Interviewer: What is the starting design, and how does it sit on its target?

Designer: It is an 88-residue minibinder against an SCP domain-containing protein from Angiostrongylus. Every structure here is computed, and every verdict on binding is a prediction, not a measurement.

Interviewer: The target sequence is: MFRIAMTVFCCALLQSSECNGGFKKPFGCQGSAISDQTRDDVLSFFNFIRARVALGQYREFGLSSASDMNKLRWDCDLEAVAKGSVLDCPERASFSASTNAVNFNYYGPYMAEEVLRSPITASMWKWIGIANAGWPADNVFNGNEALRSFANMISANATAAGCYSATCKDRASSACFFSQPEVQVGTLVYSSGNPCGNAGQCTSPKSGLCENGLCVIAV

The binder starts as: FDDDDDDEFLFELFREFLEEMARFMRKKGMDDDIIDVLMRMMRFSIKANKKAFRNPEPFGGSFMLLFRIILPPGDFEPFMKDFFRRFQ

Which parts meet?

Designer: Mainly binder helices 2 and 4. Binder L38, M41 and M42 cover the target's F45, F48 and W125, while binder I69 nestles against target Y58, F61 and I128. At the edges, binder R40 and R68 form salt bridges with target D41 and E60.

Interviewer: What does M41S/L66M do, with one mutation in each helix?

Designer: Predicted binding is essentially unchanged. The small serine gives up target F45 and M124 but hydrogen-bonds to W125, which binder M66 touches just as leucine did. The gains and losses may cancel, and the starting design stays.

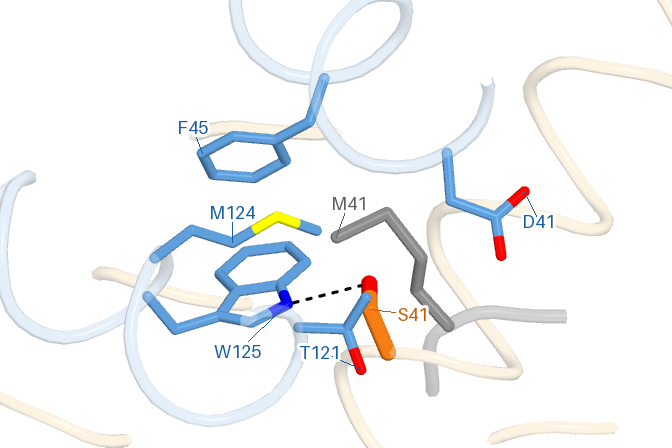
M41S beside target F45, T121, M124 and W125, with the old side chain gray, the new one orange and target residues blue. These views use one predicted model apiece and draw its polar contacts as dashes; some don't hold up in repeat predictions, and the text doesn't count them.

Interviewer: And D36R/V37I, in helix 2?

Designer: That is a predicted loss. Binder position 36 has no steady contact either way, and I37 meets target D41 and S44 as valine did. The contacts don't explain the drop.

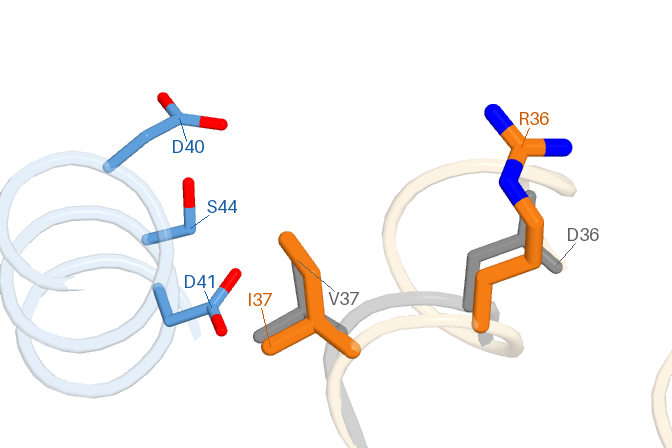
D36R/V37I near target D40, D41 and S44.

Interviewer: How about two aromatics, K51W/I70Y?

Designer: Expect a much weaker binder. Binder W51 reaches target A112, while Y70 keeps target W125 and adds a backbone hydrogen bond to R52. But binder I34 loses target F48, and binder M41 loses W125. The added bulk may disturb the surrounding fit.

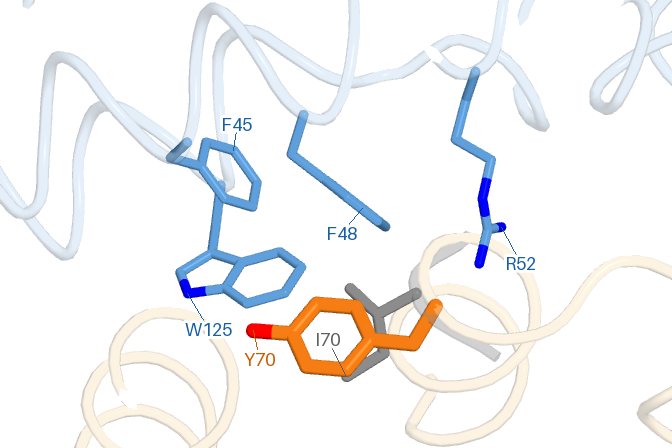
I70Y among target F45, F48, R52 and W125.

Interviewer: What happens with M41S/F44L/I69V?

Designer: It gives a predicted gain and becomes the working design. The pose shifts. Binder S41 hydrogen-bonds to target W125, and L44 trades target R117 and S118 for E114, T121 and A122. Binder V69 keeps its backbone bonds to target R52 and Y58 and adds contact with W125. Smaller side chains may let the helices settle better, though no single mutation can take the credit.

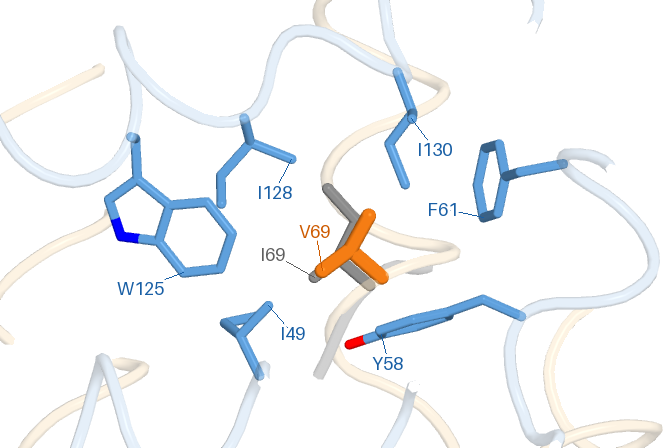
I69V among target Y58, F61, W125 and I128.

Interviewer: Then D33E/L38E, along helix 2?

Designer: The predicted loss is large, and the binder has no reliable placement. Binder D33 had no steady contact, but L38 lay against target F45, F48 and W125. Putting a charge among those rings is the likelier problem.

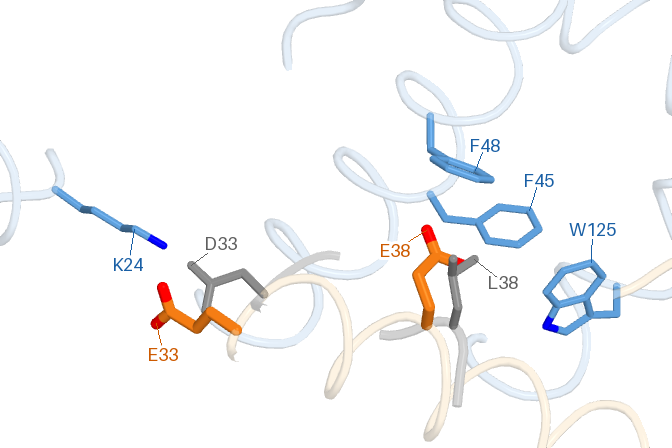
D33E/L38E laid onto the earlier pose, near target F45, F48 and W125.

Interviewer: Where does M42Q/L71A leave things?

Designer: It is expected to be a far weaker binder, with its position uncertain. Binder M42 rested on target W125, a ring that polar glutamine may cover poorly. Binder L71 only grazed target R52, though shortening it could also unsettle its loop.

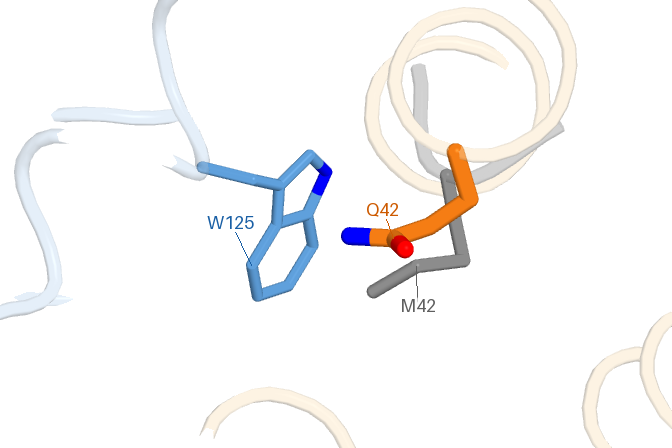
M42Q laid onto the earlier pose, beside target W125.

Interviewer: What about S41W/A48V/S62Y?

Designer: This brings a large predicted loss, and no dependable pose emerges. Binder S41 and S62 had hydrogen-bonded to target W125 and N132 respectively, and binder A48 sat against target Y107, M111 and V115. All three side chains grow, so crowding is plausible.

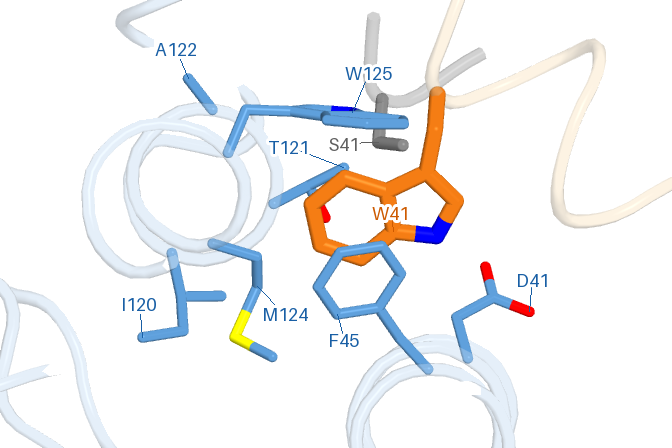
S41W near target F45, T121, M124 and W125.

Interviewer: How does S45G/R68Q fare?

Designer: It should be a weaker binder, by prediction. Binder G45 loses target W125, and glycine tends to destabilize helices. Binder Q68 touches target F61 but gives up the salt bridge to E60. Either could contribute.

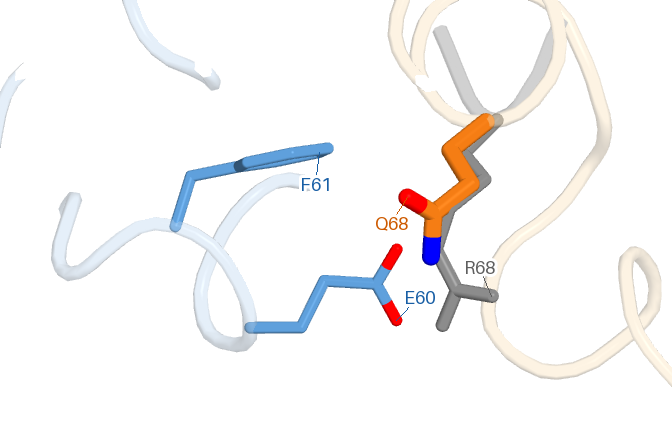
R68Q beside target E60 and F61.

Interviewer: And V37I/S45Y/L66M?

Designer: No real change is predicted, so the working design stands. Binder Y45 spans target W125 and K126, and I37 keeps target D41. Binder M66 holds W125 but loses target I128 and A131, which may offset the tyrosine's wider reach.

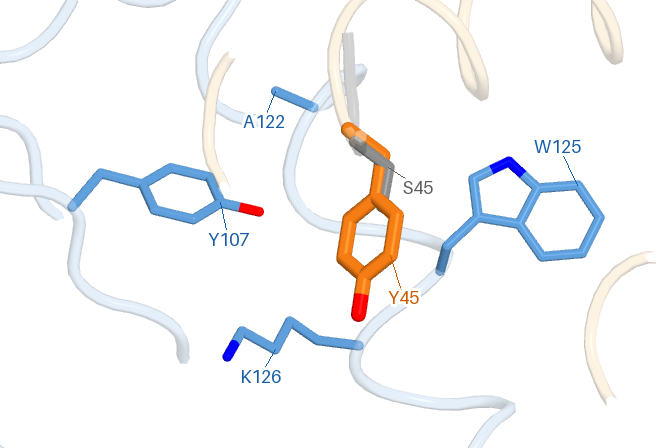
S45Y near target Y107, A122, W125 and K126.

Interviewer: What follows from R40Y/V69K?

Designer: A steep predicted loss, without a trustworthy binding position. Tyrosine cannot make binder R40's salt bridge to target D41. Lysine brings a charge to where binder V69 sat among target Y58, F61, W125 and I128, and burying it there would probably be costly.

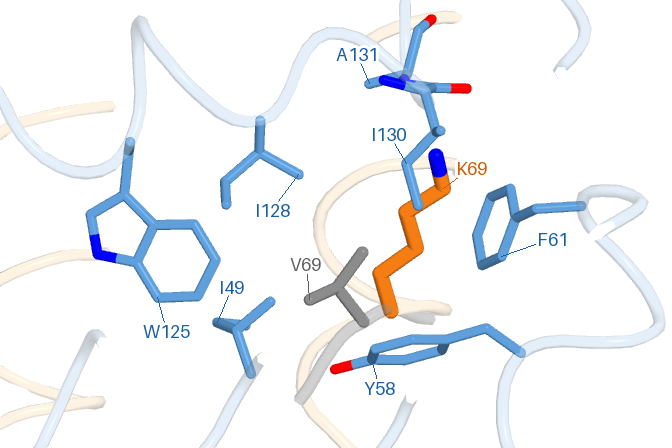
V69K laid onto the earlier pose, among target Y58, F61, W125 and I128.

Interviewer: How does S45Y/L71M compare?

Designer: This variant is expected to be a stronger binder and is the new working design. Binder Y45 again covers target W125 and K126, and binder N49 gains a hydrogen bond to target Y107. In the loop after helix 4, binder M71 makes a backbone hydrogen bond to target R52, which leucine only brushed. Since S45Y also appeared in a level variant, its partner mutations seem to matter.

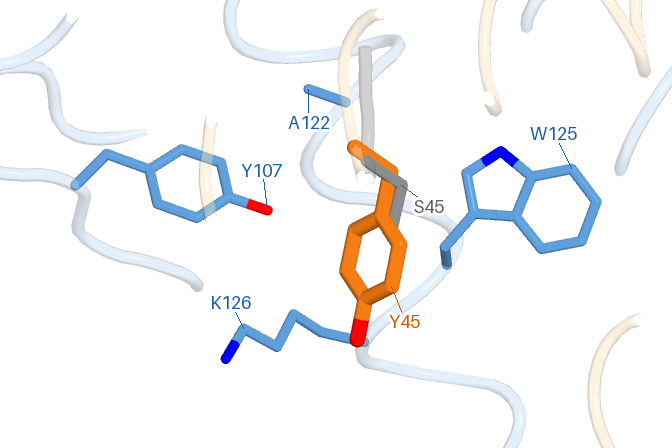
S45Y beside target W125 and K126, with Y107 and A122 also drawn.

Interviewer: What does M42Y/K47Q/G74P bring?

Designer: The result is a predicted loss. Binder Y42 still meets target W125, but Q47 drops the salt bridge to target E114 and touches V115 instead. Binder P74 loses glycine's faint contact with target E60. The missing charge pair is one possible cause, and a stiffer loop is another.

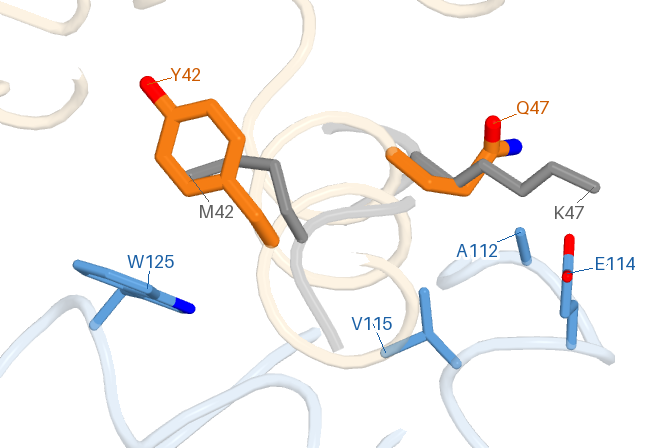
M42Y/K47Q near target E114, V115 and W125.

Interviewer: And L65I/R68G/I70Q, all in helix 4?

Designer: Predicted binding holds about level, and the variant isn't kept. Binder G68 loses the salt bridge to target E60, and Q70 loses target F48 while keeping W125 and its backbone bond to R52. Binder I65 adds target F61 and I130 to its contact with A131, perhaps compensating. So that salt bridge doesn't look indispensable.

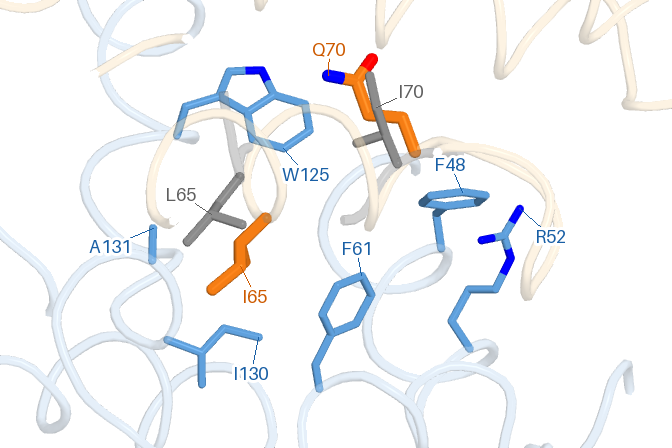
L65I/I70Q near target F48, R52, F61, W125, I130 and A131.

Interviewer: What comes of Y45I/I70M/P72D?

Designer: It is expected to be a much weaker binder. The pose moves, and binder I45 swaps target K126 for A122. Binder M70 loses target F48 and its backbone bond to R52, while binder M30 also leaves F48. Binder D72 gains a salt bridge to R52, apparently too little to make up for the disruption.

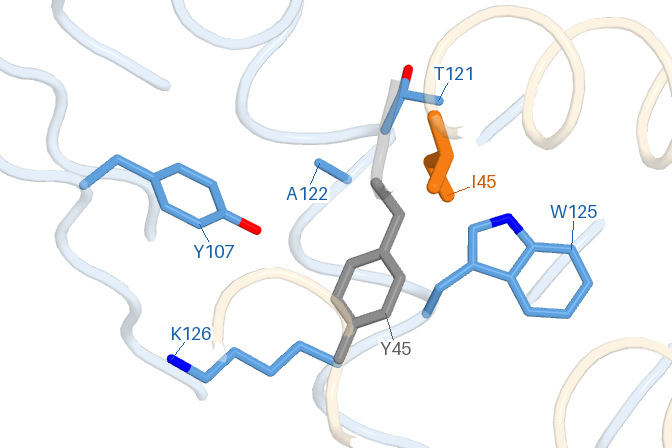
Y45I near target A122, W125 and K126.

Interviewer: What about E20D/F84R, in helices 1 and 5?

Designer: That is a predicted gain, and it is carried forward. Neither position steadily touches the target before or after. The only addition is binder V69 meeting target A131, so the contacts explain little. An indirect effect on the fold is possible.

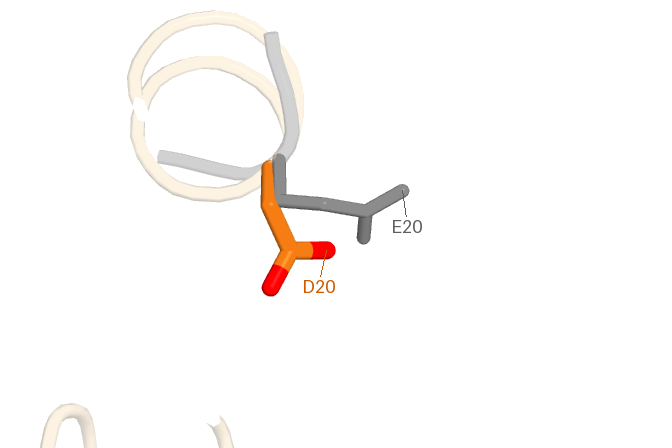
E20D, with no target residue close enough to draw.

Interviewer: And L44Y/L66I?

Designer: The prediction barely moves, leaving the working design in place. Binder Y44 adds target S118 to its contacts with E114 and A122. Binder I66 keeps target W125 and I128 but loses A131. It looks like an even trade.

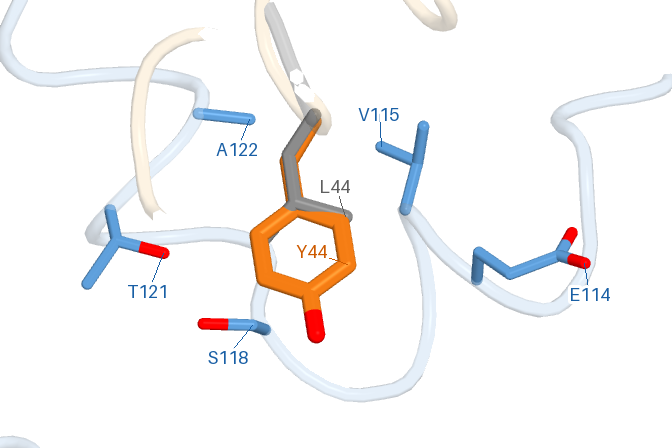
L44Y near target E114, S118 and A122.

Interviewer: How does N49R/P72V do, with both mutations in loops?

Designer: A weaker binder is expected. Binder R49 loses asparagine's hydrogen bond to target Y107 and finds no steady replacement. Binder V72 skims target R52 as proline did. The lost bond may matter, as may the proline's rigidity.

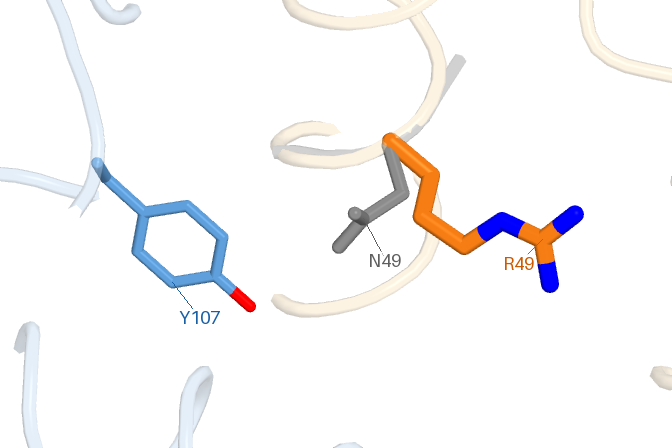
N49R near target Y107.

Interviewer: Which design comes out best overall?

Designer: The one combining M41S/F44L/I69V, S45Y/L71M and E20D/F84R. It shows a large predicted gain over the start, with a confidently modelled interface.

Its sequence is: FDDDDDDEFLFELFREFLEDMARFMRKKGMDDDIIDVLMRSMRLYIKANKKAFRNPEPFGGSFMLLFRVIMPPGDFEPFMKDFRRRFQ

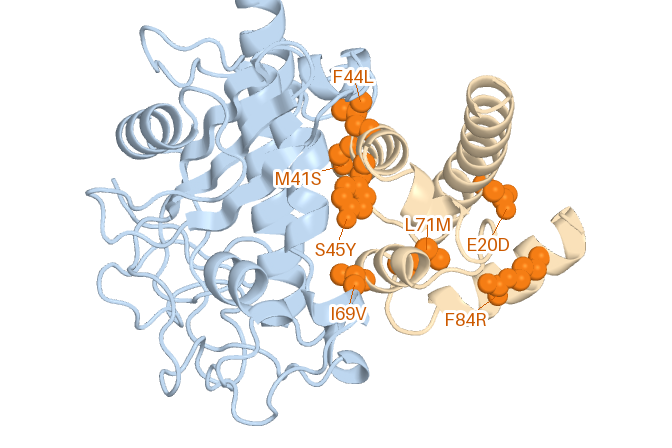
The final complex, with the target pale blue, the binder pale orange and side chains that differ from the start as orange spheres.

Interviewer: So what does this target want from a binder?

Designer: The predictions favor close, mostly nonpolar coverage of target W125 and the neighboring F45 and F48. Binder L38, M42, L66 and I70 supply it, with a small hydrogen-bonding serine at 41 and a tyrosine at 45 that extends to target K126. A compact hydrophobic residue at binder 69 suits the pocket lined by target Y58, F61 and I128, and the backbone at binder 69 to 71 bonds to target R52.

At the rim, they favor keeping binder R40 and K47 opposite target D41 and E114, and binder A48 and N49 beside target Y107. Binder 44 accepts leucine or tyrosine, and 68 can lose its charge in some combinations. They disfavor charges at binder 38 and 69 and large rings at 41 and 70, although each of those warnings comes from a variant with more than one mutation.